The target is an SH3 domain-containing protein from Gammaproteobacteria.

Target sequence: MEYKVVKDYQDAPESPIRIVKGERLQLVEESNPEGDWANWILCRGENKEGWVPKQILVIENNEVTVLEDYVANEHNLTVGEILVQEHELNGWIWSKKLGNSEELAWAPLNHLRAV

Starting nanobody, numbered sequentially along the chain: QVQLVESGGGLVQAGDSLRLSCAASGRTLSSYAMGWFRQALGKEREFVAVIRSFLDITYYTDSVKGRFTISRDNAKNTVYLQMNSLKPEDTAVYYCARGAGGPGSLGRYLDNYAYWGQGTQVTVSS

Predicted structure:
Amino acid sequence: MEYKVVKDYQDAPESPIRIVKGERLQLVEESNPEGDWANWILCRGENKEGWVPKQILVIENNEVTVLEDYVANEHNLTVGEILVQEHELNGWIWSKKLGNSEELAWAPLNHLRAV
Amino acid sequence: QVQLVESGGGLVQAGDSLRLSCAASGRTLSSYAMGWFRQALGKEREFVAVIRSFLDITYYTDSVKGRFTISRDNAKNTVYLQMNSLKPEDTAVYYCARGAGGPGSLGRYLDNYAYWGQGTQVTVSS
């Protein structure tokens, strides 16, 4: 599935959260359940914090246990770029930019249009 | 449910300072990106500044860098915008906003904010 960038996105974090299978983190907050980006959990560990897909977490009270290695990479996007989707999750696509890099990262669907 | 209330706007002269406040009711602010946006008459709402919860990382639009400072006081559940060396071009309604959560919550884009205050007018005369 290919998508065209229709709105710039320059909010990719310089130091995306990196977590590993079995890691335990504090559950800080859940994303807005009624918006485009439901089902993300703000996780906090020692000197790290970031939003993680709920699908890769076991939630118990105020803690989470990580089910698989994960790095929250995001693309910076310029209008007109084309993305090739590997999969879609929680309002984002895990994707690569066509014709340039093999780097996989999140891109927000609300800045994209299917082509 | 979150309610955000801005205060501290007013009429000032070029070169003056103002401090805007954004008080939240309901959920605490410490977990979310908090931003200030502004809208001048006849223009689209634009990004001014954002502060992120962990490590208090900040970003500013180019036209306010060095003059404006965003900060938060978690004990008071309040975000501030200190505006120094004000220019007539800073005249606008200033809005406080809270991010929707999820990736990219360090938000320079208004589409990624879920809750908005009603705004406070800042008018800078020459």

Every structure and every effect on binding described here comes from computational prediction, and none has been measured.

What happens when the binder's CDR3 loop takes the swap R108Y? The design ranks worse than the start, which remains the working design. R108 forms a salt bridge with target D11 and a hydrogen bond to the backbone of target Q10. The tyrosine version cannot be placed reliably, but losing a positive charge beside an aspartate is a plausible cost.

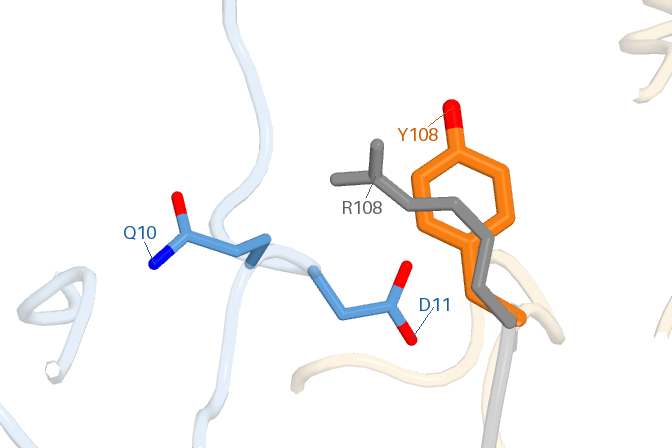
R108Y near target Q10 and D11, with the old side chain in gray, the new one in orange and target residues in blue. Only one of the repeated predictions is pictured each time, with dashes for its possible hydrogen bonds; the text counts only contacts that most of the models share.

How does S31T, which adds a methyl group in CDR1, fare? It scores above the start and becomes the working design. The serine lies against target E29, whereas the threonine meets target V28, a nonpolar neighbor that may suit the extra methyl. Binder Y32 also gains contact with target W51 while giving up its hydrogen bond to E29, and binder Y109 stops packing against target Q10.

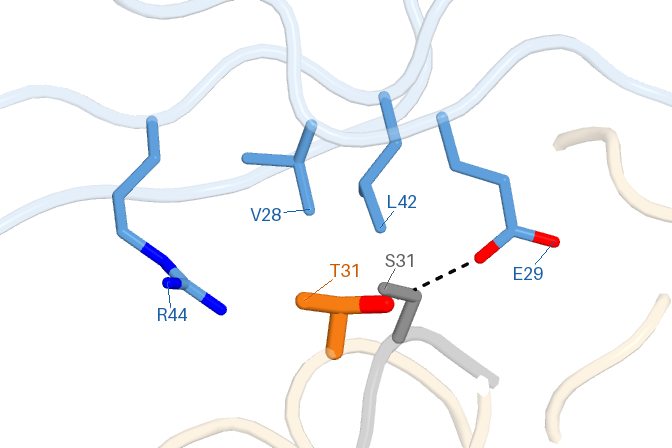
S31T beside target V28, E29, L42 and R44.

What does P103R do in the middle of CDR3? It is predicted to destabilize the complex greatly and is set aside. The proline rests against target W40 and W92, and no trustworthy pose emerges for the arginine design. Proline both stiffens a loop and fits well against aromatic rings, so either property may be missed here.

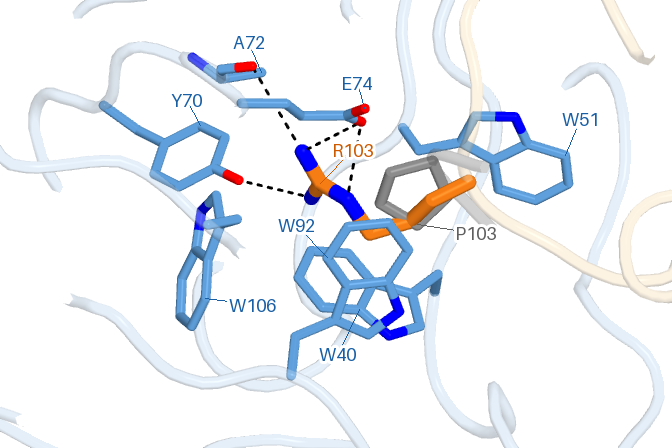
P103R among target residues including W40, Y70, E74, W92 and W106.

And if P103R comes with two more CDR3 swaps, N112R and A114D? This design ranks better than the working design, and all three swaps carry forward. R103 keeps the contacts with target W40 and W92 and reaches W106. It also hydrogen bonds to target Y70 and the backbone of A72, and forms a salt bridge with E74. Arginine suits such a site because it can lie along aromatic rings while offering its charge to an acid.

Binder D114 hydrogen bonds to target N32, which the alanine only grazed, and leans on target W37. R112, however, only brushes target W37 and N110, where the asparagine made firmer contacts, and binder D111 loses its salt bridge to target K7. Since P103R alone ranks far worse, its effect seems to depend on one or both companions.

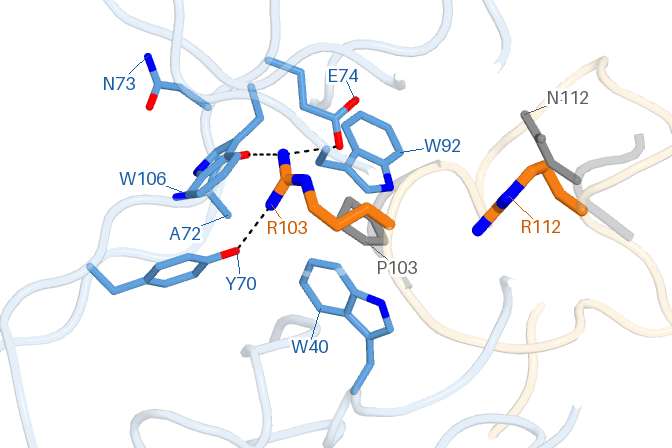
P103R and N112R, shown with target residues including W40, Y70, A72, E74 and W92.

Where do G107N and D114E, both in CDR3, leave the design? It scores far below the working design, and neither swap is kept. Beforehand, the G107 backbone hydrogen bonds to target D11, and D114 engages target N32 and W37. Asparagine may restrict a turn that glycine allows, or the longer glutamate may overshoot N32, but the new pose is too uncertain to tell.

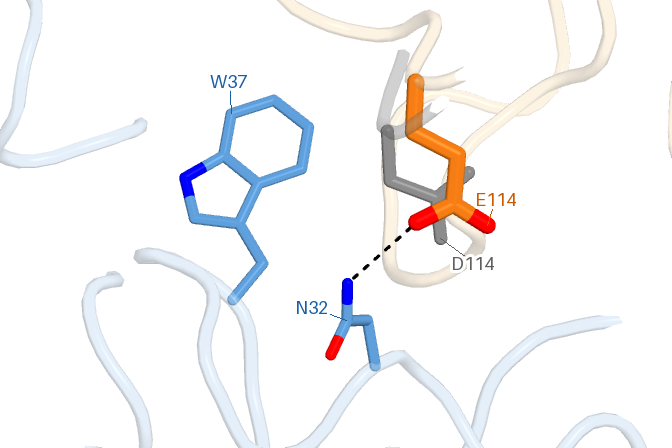
D114E next to target N32 and W37.

What follows from replacing two CDR3 arginines through R98T and R108H? The design ranks far worse, with no dependable binding geometry, so both arginines stay. R98 only skims target N32, while R108 pairs with target D11. Histidine is shorter and mostly uncharged, so, like tyrosine earlier, it probably cannot supply that salt bridge. R98T may add a cost of its own.

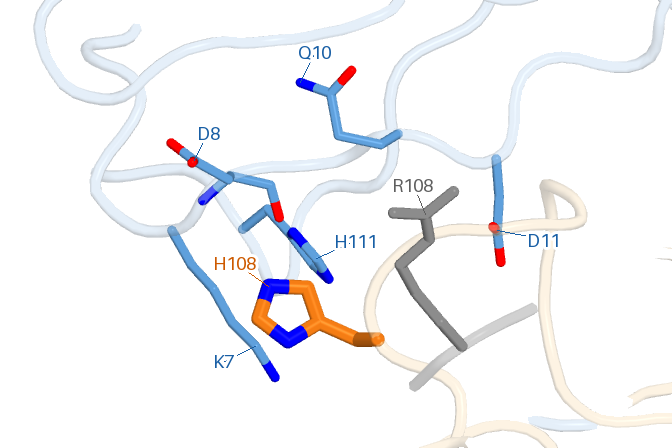
R108H laid onto the earlier design's pose, near target K7, D8, Q10, D11 and H111.

How does the complex respond to R52Y in CDR2 with Y113E in CDR3? The pair is predicted to destabilize it severely and is dropped. R52 has no consistent partner on the target, Y113 hardly reaches target W37, and the variant has no reliable placement. The contacts do not explain this result, though these residues might support the binder's own loops.

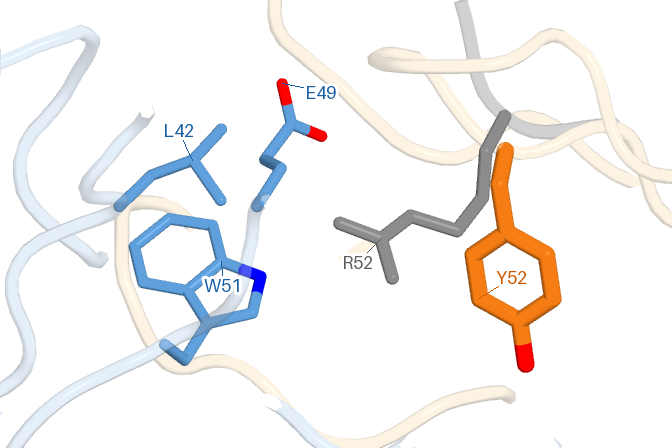
R52Y laid onto the earlier design's pose, beside target L42, E49 and W51.

What about G101H and R103G, which remove one CDR3 glycine and introduce another? The result scores far below the working design and is discarded. Its pose is unresolved, but glycine has no side chain to replace the contacts of R103 with target E74 and the surrounding aromatic rings. Histidine may also crowd the spot where G101 passes target S31, W37 and W51. The two effects cannot be separated.

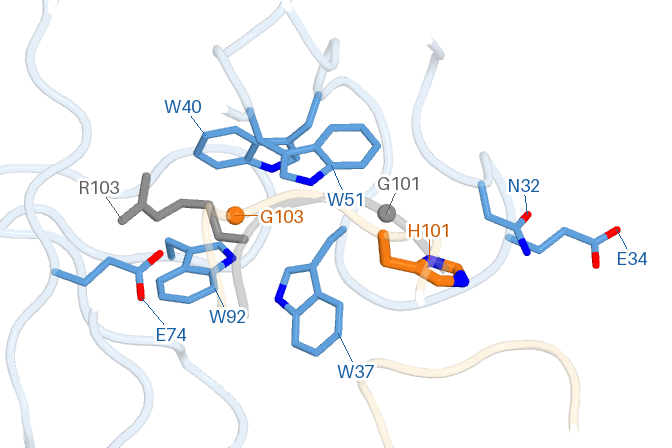
R103G and G101H with target residues including W37, W40, W51, E74 and W92.

What comes of Y32F in CDR1 together with F54E in CDR2? They are predicted to stabilize the complex, and both join the working design. F32 still lies against target E29, without the hydrogen bond that tyrosine can make there. E54 stays against target E49, as the phenylalanine did, which brings two negative charges close and would ordinarily be unfavorable. Elsewhere, binder R27 gains a salt bridge with target E29, and binder D114 packs against target N32. These indirect gains may account for the result, though neither swap can be credited alone.

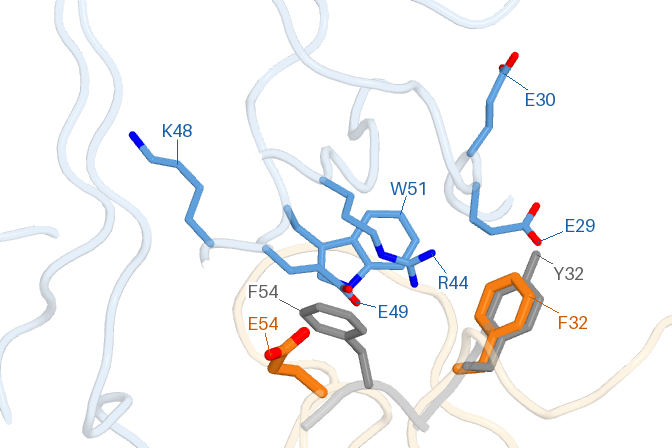
F54E and Y32F with target residues including E29, R44, E49 and W51.

How does the design fare if T31S, R103P and R112N restore three starting residues? It ranks worse, so the working design stands. S31 still touches target E29 but lacks the threonine's current hydrogen bond to it and its contact with target V28. P103 retains target W40 and W92 while losing Y70, E74 and W106. N112 keeps a hydrogen bond to target N110 and trades one to H111 for packing against W37. Binder D111 regains its salt bridge with target K7, apparently without making up the difference.

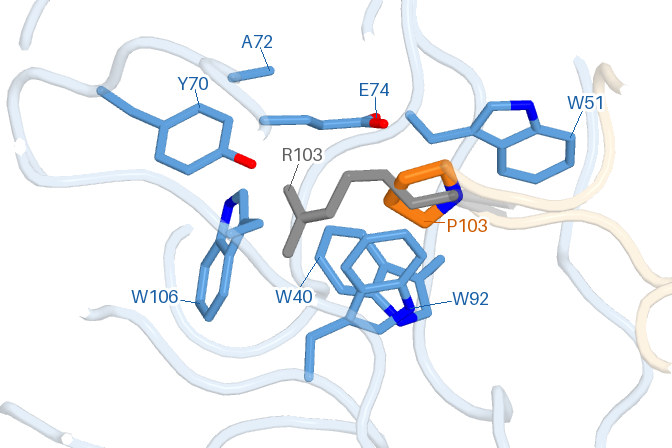
R103P amid target residues including W40, Y70, A72, E74, W92 and W106.

Suppose R103P is paired with E54F instead: what then? This design scores below the working design and is not kept. F54 removes the like-charge pairing with target E49, and P103 sits against target W37, W40 and W92, but the arginine's bonds to target Y70 and E74 disappear. Both designs that restore proline rank worse, which suggests that R103 is useful in this background, although neither isolates it.

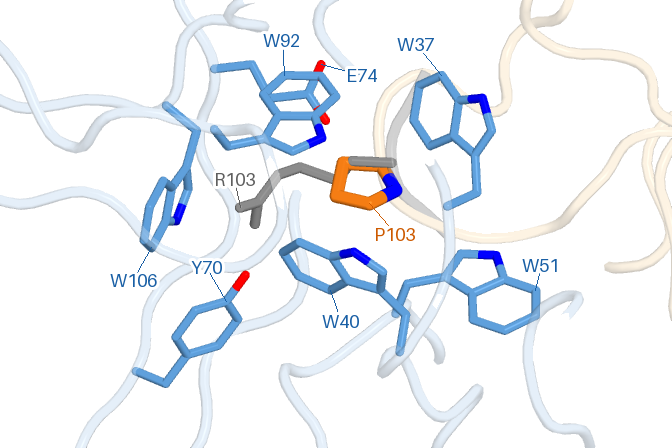
R103P with target residues including W37, W40, Y70, E74 and W92.

What is the effect of I57R in CDR2 combined with L106G in CDR3? The design ranks better and becomes the working design. R57 just reaches target S15, where the isoleucine had no lasting contact, and G106 gives up the leucine's faint touch on target W51. Binder E54 also no longer holds its charge close to target E49. Reduced repulsion or a more flexible loop might help, but such small contact changes offer no firm explanation.

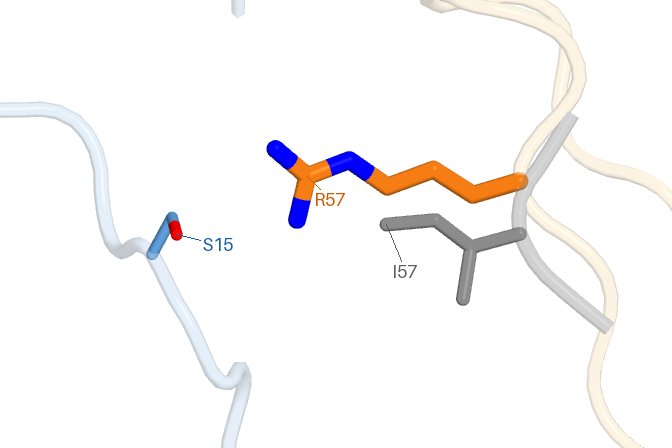
I57R near target S15.

How does F32L, exchanging a CDR1 ring for a branched side chain, compare? It ranks about the same, and the working design keeps F32. Leucine preserves the packing against target E29 and adds W51, while binder R103 picks up packing against target A72. Either hydrophobic side chain seems adequate here, and added contacts need not raise a design's standing.

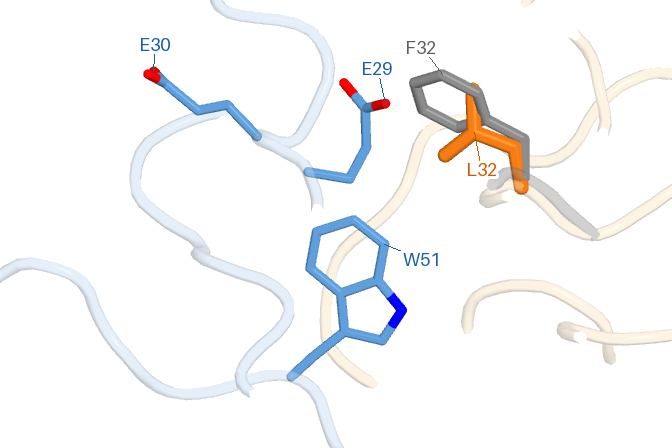
F32L beside target E29, E30 and W51.

What do G101S, G107M and D111Q do together in CDR3? They are predicted to destabilize the complex sharply, and none is retained. G101 lies lightly against target S31, W37 and W51, and G107 against target D11. Binder D111 hydrogen bonds to target N110 and, through its backbone, to W37. With no credible pose for the variant, crowding at the glycine positions and disruption of the aspartate's bonds both remain possible causes.

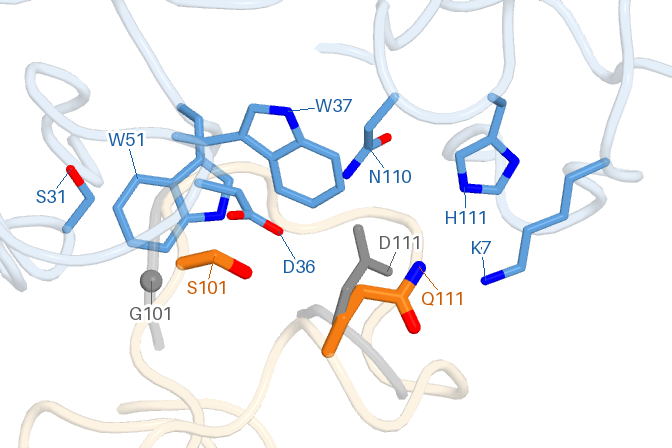
G101S and D111Q with target residues including K7, S31, W37, W51 and N110.

Where does a design with T31N in CDR1 and G102S in CDR3 land? It scores far below the working design and is left behind. N31 keeps contact with target V28 but loses E29. S102 presses on target W37, whereas the glycine skimmed target S31, W40 and W51. Hydrogen bonds vanish between binder A100 and target N32, binder D111 and target W37, and binder R112 and target N110, although D111 regains its bridge to target K7. The pattern suggests that CDR3 shifts, perhaps to make room for the serine.

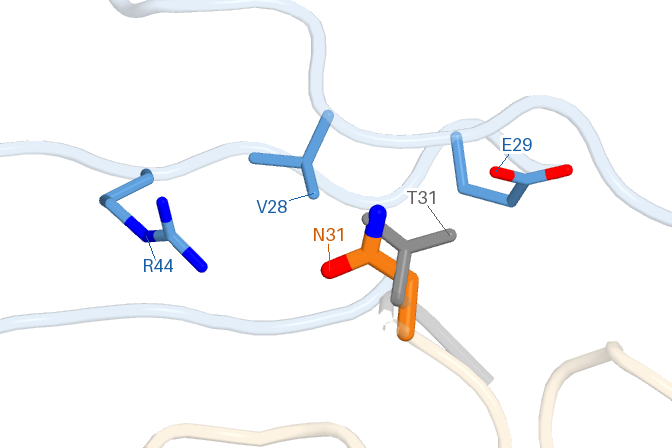
T31N next to target V28, E29 and R44.

What changes when T31V replaces the threonine's hydroxyl with a methyl group? The design scores about level with the working design, which keeps T31. Valine has nearly the same shape and still packs against target V28 and E29, without the hydrogen bond to E29. The branched shape therefore seems to matter more than that bond.

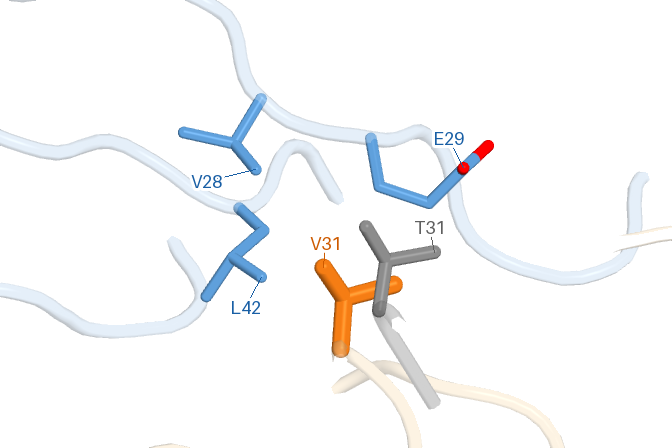
T31V beside target V28, E29 and L42.

How do R98Y and G102L in CDR3 turn out? The design ranks far worse and is not adopted. R98 makes only glancing contact with target N32, as G102 does with target S31, W40 and W51, and the variant cannot be positioned with confidence. Leucine may be too bulky beside those tryptophans, but both positions have been changed only alongside other swaps, so the cause stays open.

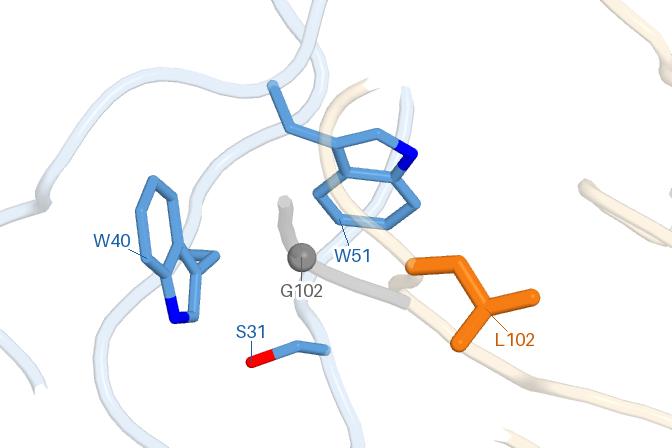
G102L laid onto the earlier design's pose, near target S31, W40 and W51.

The best design overall carries S31T, Y32F, F54E, I57R, P103R, L106G, N112R and A114D. It ranks far better than the start, and its interface is predicted with confidence.

Final sequence: QVQLVESGGGLVQAGDSLRLSCAASGRTLSTFAMGWFRQALGKEREFVAVIRSELDRTYYTDSVKGRFTISRDNAKNTVYLQMNSLKPEDTAVYYCARGAGGRGSGGRYLDRYDYWGQGTQVTVSS

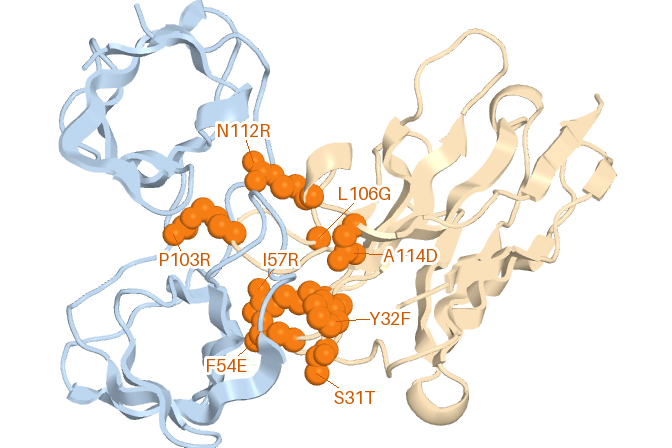
The whole final complex, with the target in pale blue, the binder in pale orange and side chains that differ from the start as orange spheres.

Against this target, the predictions favor an interface carried mainly by CDR3. An arginine at binder position 103 lies among target W40, W92 and W106 and pairs with E74, though it is favored only after arriving with R112 and D114. Those two hydrogen bond to target N110 and N32, respectively. A second arginine, at 108, pairs with target D11, while a tyrosine at 109 spreads over target K7, Y9, D11 and H111. Binder A100 and D111 complete the network around target N32, W37 and N110. In CDR1, the predictions favor a small branched residue at 31, threonine or valine, against target V28 and E29, and accept phenylalanine or leucine at 32.

They argue against removing the charge at binder position 108, or taking R103 away once its companions are present. They also call for caution in enlarging binder G101, G102 or G107 and in replacing R52, R98 or Y113. These residues touch the target little, yet every design that changes one of them, always in combination with another swap, ranks far worse.